# Designing a nanobody against a DUF7684 protein

The target was a DUF7684 domain-containing protein from Burkholderiales, possibly just one domain of it. The site consisted of an acidic helix with an exposed tryptophan, the loop after it and a neighbouring strand.

Target sequence: MSYSGKIVLFSASGYRPERDDVFLRDLLAARIELFCAVGVDAEKWEDALDWICIGEDELGEYVIVTTAHKDESLAEVVAFAEAFETRVPHSVQVVHR

Starting nanobody (VHH): QVQLQESGGGLVQAGGSLTLSCAVSGLDFSNALMGWFRQAPGKEREFVAAISITTGSIYYTDSVKGRFTISRDNAKNTVFLQMNSLKPEDTAVYYCAARAKVYYGGYSYYEPNLYWGQGTQVTVSS

This is the structural model for those sequences.
Amino acid sequence: MSYSGKIVLFSASGYRPERDDVFLRDLLAARIELFCAVGVDAEKWEDALDWICIGEDELGEYVIVTTAHKDESLAEVVAFAEAFETRVPHSVQVVHR
Amino acid sequence: QVQLQESGGGLVQAGGSLTLSCAVSGLDFSNALMGWFRQAPGKEREFVAAISITTGSIYYTDSVKGRFTISRDNAKNTVFLQMNSLKPEDTAVYYCAARAKVYYGGYSYYEPNLYWGQGTQVTVSS
């Protein structure tokens, strides 16, 4: 599956490394520009992708902008992501986990 | 100005232990992502361990799991790396690194820059 450069992750059940780290590594490999986490464990999702960026891509050579949205609805986070300025234009892609 | 000061490096025999410390000033430690990296002669700097001060989440590279432990003392704005069962392959300059998390209305994000310490030498003899 190809990923947009803007990902909004809606987390219904929380971050689980054994399930989710492959997905996060795929996002880094795709060189996405923005990752916005909303829902359960939003800050843990944010932290996990940051760790993968700095640990997998030595010295964090490629940096994904990561955000965690604890008190916002999915619709509010999508609007945030749509307005976020990236190097090239991207549509927002919502991923449910 | 953000400053990270490592200490605790030295010469140790294989199988031995060392504890590294990193004292942090100039950033809000309570909102930091803290990490350790190392660089052996002739190699690229590599990730070792990290701790999110806000969530308590901890991550290790595979080669150190079970041997190294990252921890913190929030009152002293300090992170530690306890290194046990040291091997000659662990010989490197160890660097502390930090990223600041910013809270912004209803969300948070990490600033893109990493801050780096000057490094402390760890040498493991056989």
């Amino acid at each position: 599956m190809s990923y947009s450069g803007k990902i909004v992750l809606f987390s219904a059940s929380g971050y689980r490394p054994e399930r989710d780290d492959v997905f996060l590594r795929d996002l880094l490999a795709a060189r996405i520009e923005l990752f916005c986490a909303v829902g359960v464990d939003a800050e843990k999702w944010e932290d996990a992708l940051d760790w993968i960026c700095i640990g997998e891509d030595e010295l964090g050579e490629y940096v994904i902008v990561t955000t965690a949205h604890k008190d916002e609805s999915l619709a509010e986070v999508v609007a945030f992501a749509e307005a976020f300025e990236t190097r090239v234009p991207h549509s927002v892609q919502v991923v449910h986990r | 100005q953000v400053q990270l000061q490592e200490s605790g490096g030295g010469l140790v025999q294989a199988g031995g232990s060392l504890t590294l410390s990193c004292a942090v000033s100039g950033l809000d430690f309570s909102n930091a992502l803290m990490g350790w990296f190392r660089q052996a002669p002739g190699k690229e700097r590599e990730f070792v361990a990290a701790i999110s001060i806000t969530t308590g989440s901890i991550y290790y590279t595979d080669s150190v799991k079970g041997r190294f432990t990252i921890s913190r003392d929030n009152a002293k704005n300090t992170v530690f790396l306890q290194m046990n069962s040291l091997k000659p392959e662990d010989t490197a300059v160890y660097y502390c690194a930090a990223r600041a998390k910013v809270y912004y209305g209803g969300y948070s994000y990490y600033e893109p820059n990493l801050y780096w310490g000057q490094g402390t030498q760890v040498t493991v003899s056989s």

Numbering runs sequentially along each chain, not by an antibody scheme. Every structure and binding effect here is a computed estimate, and none was measured. Each variant was made from the best design so far and compared with it.

## CDR2 and CDR3 against the helix and strand

S52R, in CDR2, was predicted to bind worse. The binder's Ser52 had hydrogen-bonded to Asp47 on the target helix, and with arginine there the complex could not be modelled reliably. A positive charge looks attractive beside an acidic helix, but this side chain was probably too long for a spot where serine already reached its partner.

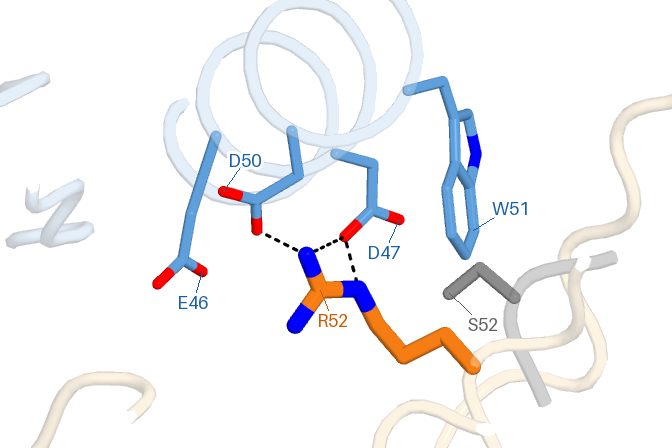
S52R near the target's Asp47 and Trp51, with the old side chain in gray, the new one in orange and target residues in blue. Here and below, any dashes link polar atoms that lie close in one sampled model; some don't hold up in repeat predictions, and the text doesn't count them.

Y103L and Y109F, together in CDR3, left predicted binding about the same. Leu103 gave up the tyrosine's hydrogen bond to the target's Glu43. Phe109 still rested on target Thr67 and added Val65, but lost a backbone hydrogen bond to Glu46. The binder's Tyr107 gained contact with target Glu72, while its Lys101 lost salt bridges to Glu43 and Asp47. Neither tyrosine hydroxyl seemed essential, although gains may have masked losses.

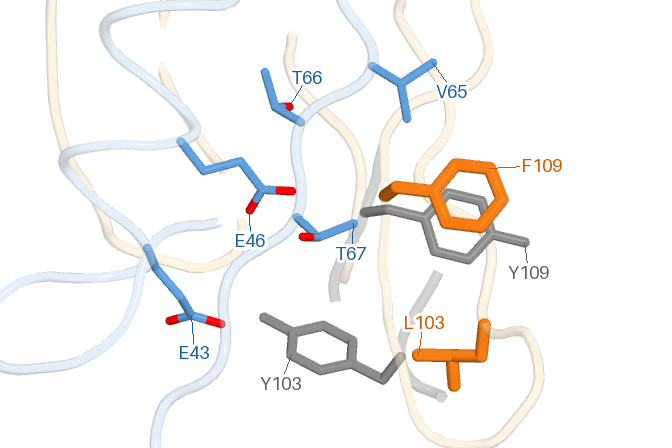
Y103L and Y109F with the target's Glu43, Glu46, Val65 and Thr67.

The pair Y103G and S108T was predicted to destabilize the complex. The binder's Tyr103 had bonded to target Glu43, while Ser108 had hydrogen-bonded to Glu46 and paired backbone to backbone with Ala68. No dependable pose emerged. Glycine may have loosened CDR3, or threonine's extra methyl may have crowded the strand.

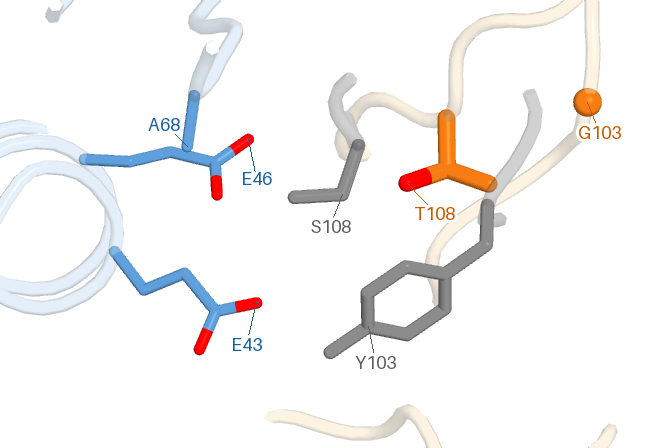
Y103G and S108T with the target's Glu43, Glu46 and Ala68.

Y110S made little difference to predicted binding. The binder's Tyr110 had lain across target Glu46, Asp47 and Asp50, hydrogen-bonding to Asp47. Serine instead formed hydrogen bonds with Glu46, Asp50 and Thr66, including a backbone pairing with Thr66. These polar contacts apparently made up for the missing ring.

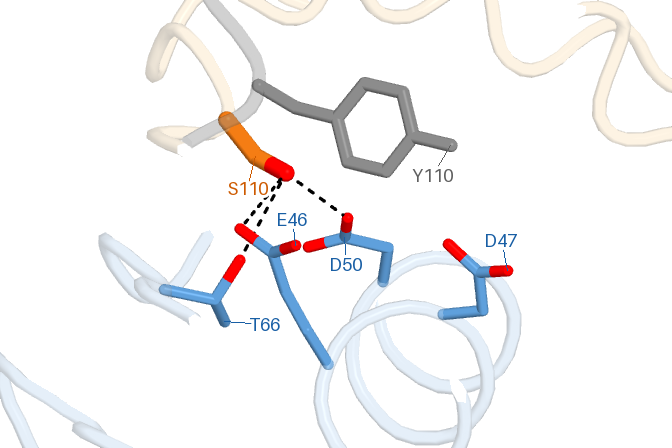
Y110S among the target's Glu46, Asp47, Asp50 and Thr66.

With I51V, in CDR2, the prediction was again essentially unchanged. Both isoleucine and valine only grazed the target's Trp51, so removing a methyl group had little to disturb, although the binder's Tyr107 lost its contact with target Thr67.

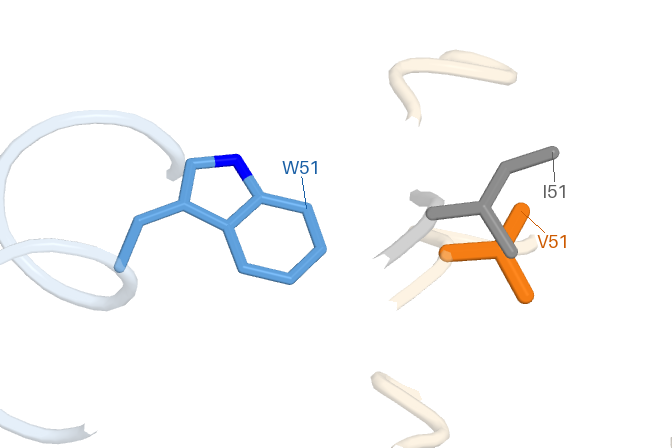
I51V beside the target's Trp51.

S108R was predicted to bind worse. Replacing the serine that linked CDR3 to target Glu46 and Ala68 was enough on its own to leave the pose uncertain. Arginine could in principle pair with a glutamate, but there was probably too little room between helix and strand.

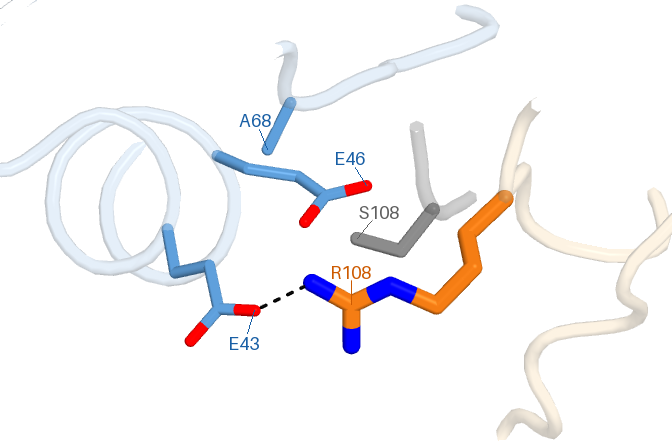
S108R with the target's Glu43, Glu46 and Ala68.

## The strand edge and the start of the helix

G35A in CDR1, combined with Y109Q in CDR3, was predicted to bind better. Binder position 35 made no lasting target contact as either residue. Gln109 lay against target Val65 and Thr67, whereas tyrosine had touched Thr67 and made a backbone hydrogen bond to Glu46. Phenylalanine had made the same exchange without a gain, so the contacts did not explain the result. Alanine may have steadied the nanobody's fold, but neither edit was tested alone. Both were carried forward.

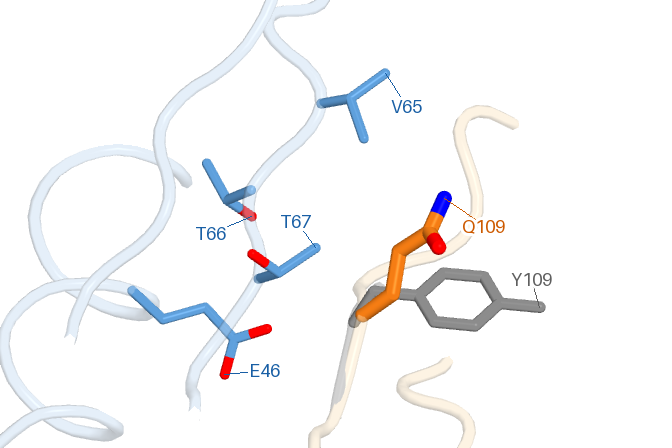
Y109Q with the target's Glu46, Val65, Thr66 and Thr67.

T54V with S108E was predicted to destabilize the complex severely. The binder's Thr54, in CDR2, had only brushed target Asp47, while Ser108 had held Glu46 and Ala68. The variant had no trustworthy pose. Glutamate would bring both bulk and negative charge next to Glu46, making it the likelier cause, though valine could have contributed.

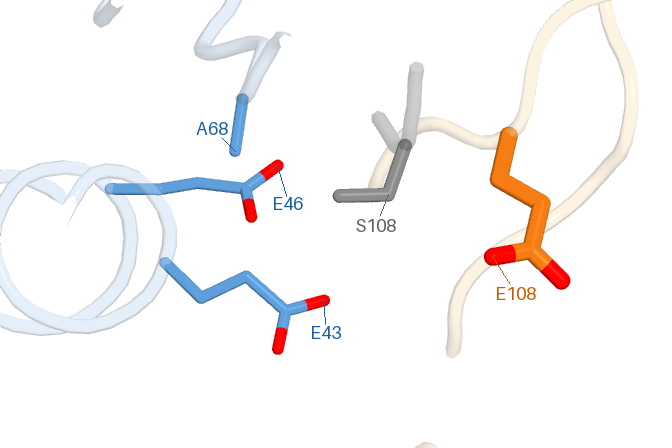
S108E near the target's Glu43, Glu46 and Ala68, with the variant laid onto the earlier design's pose.

R99L plus S108I gave a variant predicted to bind worse. The binder's Arg99, in CDR3, had formed a salt bridge with target Asp50 and leaned on Ile54. Leucine could not keep that charge pair, and isoleucine lacked the hydroxyl that Ser108 had offered Glu46. No reliable pose was found, and either loss could have been responsible.

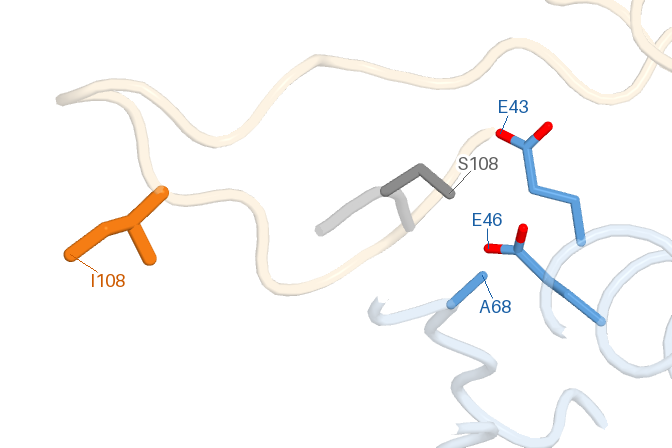
S108I near the target's Glu43, Glu46 and Ala68, with the variant laid onto the earlier design's pose.

S57T, in CDR2, was predicted to bind about as well as the best design so far. Serine had just reached the target's Lys44, and threonine also skimmed Trp51, while the binder's Phe47 lost contact with that tryptophan. This peripheral position seemed indifferent to an added methyl.

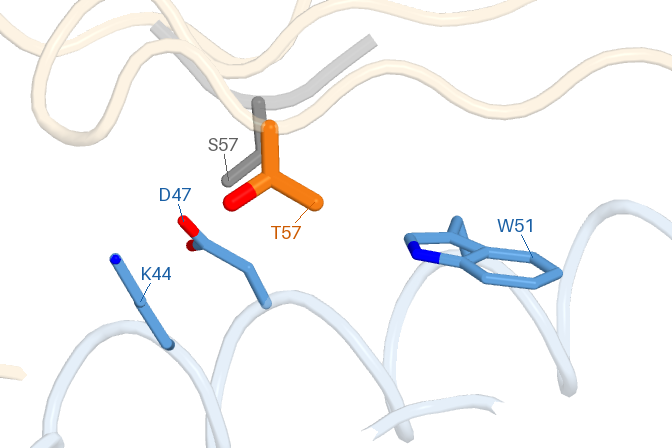
S57T near the target's Lys44, Asp47 and Trp51.

## The base of CDR3 and the acidic surfaces

L114S was predicted to stabilize the complex. The binder's Leu114, near the end of CDR3, had packed against target Ile54, whereas serine hydrogen-bonded to Asp57 in the same target loop. The framework adjusted too: binder Phe37 and Arg45 left target Leu59, and Phe37 replaced Phe47 against target Gly55. A small hydrogen-bond donor apparently suited this acidic loop better than a hydrophobic side chain. The edit was kept.

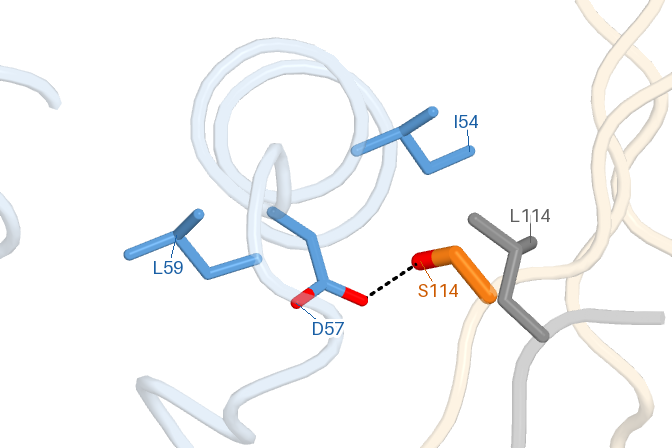
L114S with the target's Ile54, Asp57 and Leu59.

A97P and Y110T together were predicted to bind worse. Proline, at the start of CDR3, lost the alanine's faint contact with target Ile54. Thr110 traded the tyrosine's contacts with Asp47 for hydrogen bonds to Glu46, Asp50 and Thr66, much as serine had done without penalty. Elsewhere, binder Ser114 lost target Asp57 and Lys101 lost Glu43. Proline may have distorted the base of the loop, but its effect was not isolated.

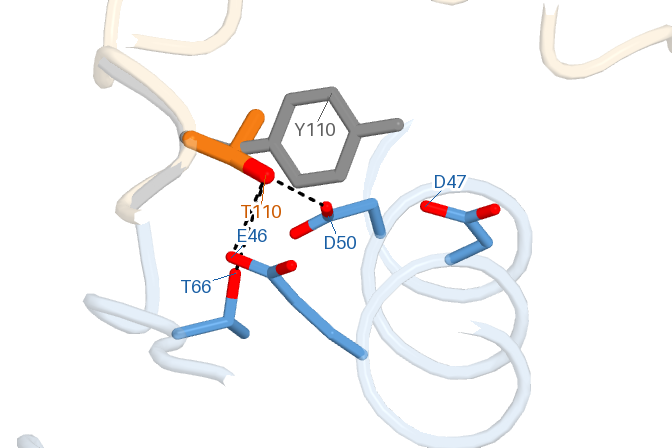
Y110T among the target's Glu46, Asp47, Asp50 and Thr66.

For Y107G with S114N, the prediction was much worse binding. The binder's Tyr107 had covered target Thr67, His69 and Phe80, and Ser114 had bonded to Asp57. The complex no longer took a credible pose. Glycine removed the whole aromatic ring, a plausible cause, although asparagine may also have fitted poorly beside Asp57.

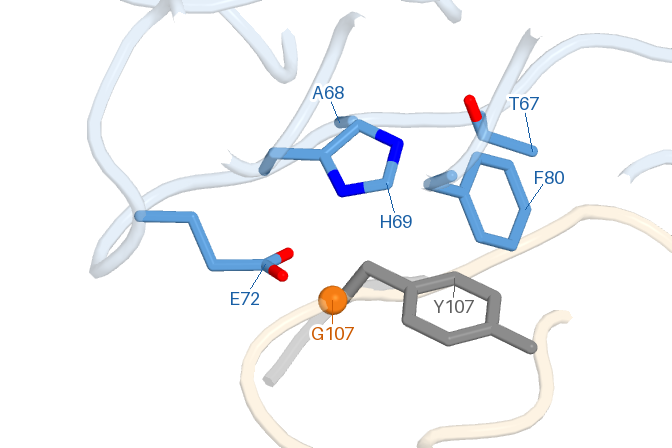
Y107G with the target's Thr67, His69 and Phe80.

Y107R together with Y110W was predicted to destabilize the complex greatly. Arginine replaced the binder's ring on target Thr67, His69 and Phe80, while tryptophan enlarged the residue lying against Glu46, Asp47 and Asp50. The pose was again unresolved. A flexible, charged chain may have been a poor substitute on the first patch, and the indole may have been too large for the second.

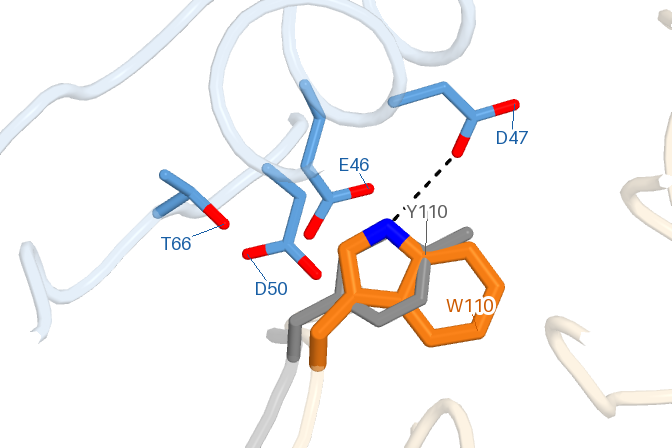
Y110W among the target's Glu46, Asp47, Asp50 and Thr66.

T54D alone was predicted to bind far worse. The binder's Thr54 had made only glancing contact with target Glu43, but aspartate placed a negative charge close to it. Binder Thr55 lost its hydrogen bond to Asp47, Lys101 its salt bridge to Glu43, and Leu33 its packing on Asp50. Repulsion probably unsettled CDR2, showing how a residue that contributes little can still be costly to change.

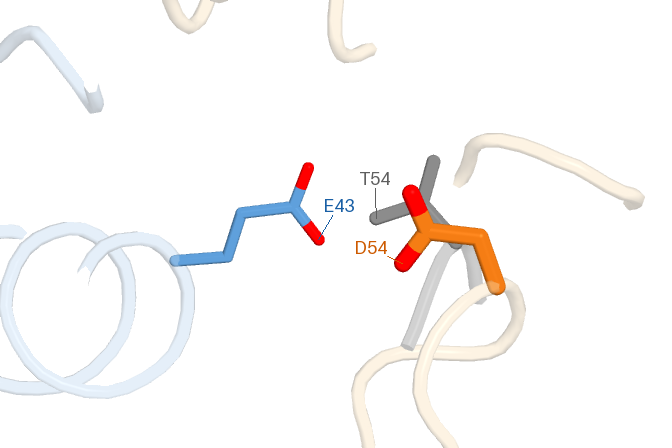
T54D beside the target's Glu43.

## The middle and flanks of CDR3

G106K and N113R, made together, were predicted to bind far better. The binder's Gly106 had lightly touched the target from Ala68 to Glu72, and lysine now packed against Glu72. Asn113 had grazed target Gly60, while arginine grazed Asp57. Neither new residue formed a salt bridge itself, but binder Arg45 gained one with target Glu58, Arg99 reached Cys53, and Ser114 bonded to the backbone of Gly55. Extra positive charge near acidic loops probably helped, though the credit could not be divided. Both edits were carried forward.

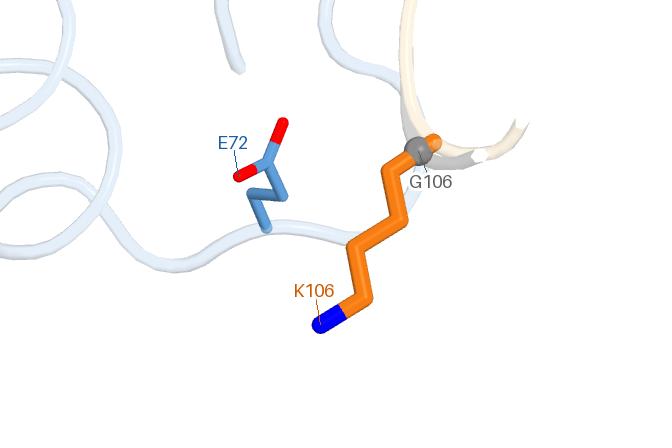
G106K beside the target's Glu72.

R99G combined with Y110W was predicted to destabilize the complex sharply. By then the binder's Arg99 formed salt bridges with target Asp50 and Asp57 and packed along Cys53 and Ile54, none of which a glycine could be expected to do. Tryptophan again replaced the tyrosine lying along the helix. No convincing pose remained, and either edit could have accounted for that.

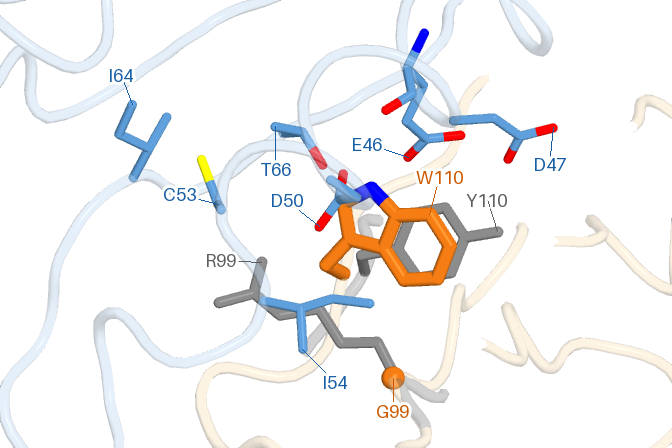
R99G and Y110W near the target's Glu46, Asp47, Asp50, Cys53 and Ile54, with the variant laid onto the earlier design's pose.

Y103P with P112S was predicted to bind much worse. Pro103 lost the tyrosine's packing and hydrogen bond with target Glu43. The binder's Pro112 had skirted target Asp57, Ile64 and Val65, while serine only brushed Val63. The nanobody shifted on the target, and its Arg45 lost the salt bridge to Glu58. Since leucine at 103 had lost Glu43 without a net penalty, adding one proline and removing another more likely acted by reshaping CDR3.

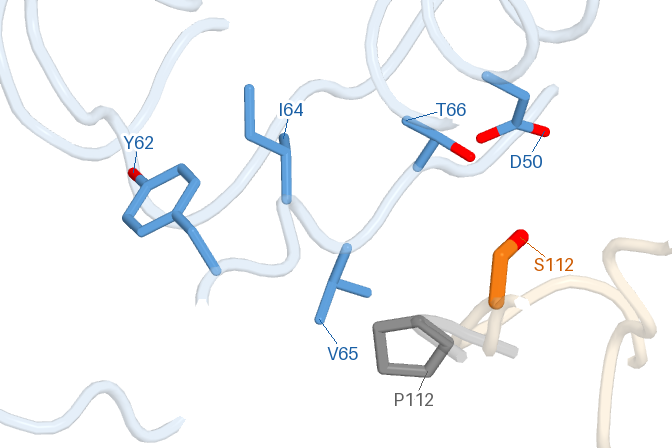
P112S near the target's Asp50, Ile64 and Val65.

## What this target wants from a binder

The best design overall carried G35A, Y109Q, G106K, N113R and L114S. It had a confidently modelled interface and was predicted to bind far better than the starting nanobody.

Final sequence: QVQLQESGGGLVQAGGSLTLSCAVSGLDFSNALMAWFRQAPGKEREFVAAISITTGSIYYTDSVKGRFTISRDNAKNTVFLQMNSLKPEDTAVYYCAARAKVYYGKYSQYEPRSYWGQGTQVTVSS

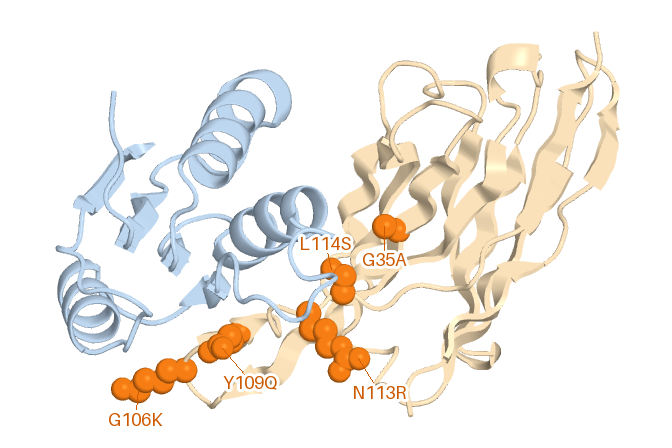
The final complex, with the target in pale blue, the binder in pale orange and side chains that differ from the start as orange spheres.

The predictions favored meeting the target's acidic helix with positive charges and small hydroxyl groups. The binder's Arg99 paired with target Asp50 and Asp57, and Lys101 with Glu43, Glu46 and Asp47. Binder Ser52 and Thr55 hydrogen-bonded to Asp47, while Leu33, Phe47 and Tyr59 gave the target's Trp51 hydrophobic company.

Along the strand, they favored serine at binder position 108, where every variant with a replacement fared worse, and an aromatic ring at 107 over target Thr67, His69 and Phe80, though that ring was only changed alongside other edits. Binder position 110 accepted tyrosine or serine, and 109 did not need a ring. Toward the target's loops, they favored serine at binder position 114, and lysine at 106 together with arginine at 113.

The predictions argued against an acidic residue at binder position 54 and against arginine in the apparently tight sites at 52 and 108. On evidence from paired edits only, they also discouraged tryptophan at 110, new glycines or prolines in CDR3, and the loss of Arg99.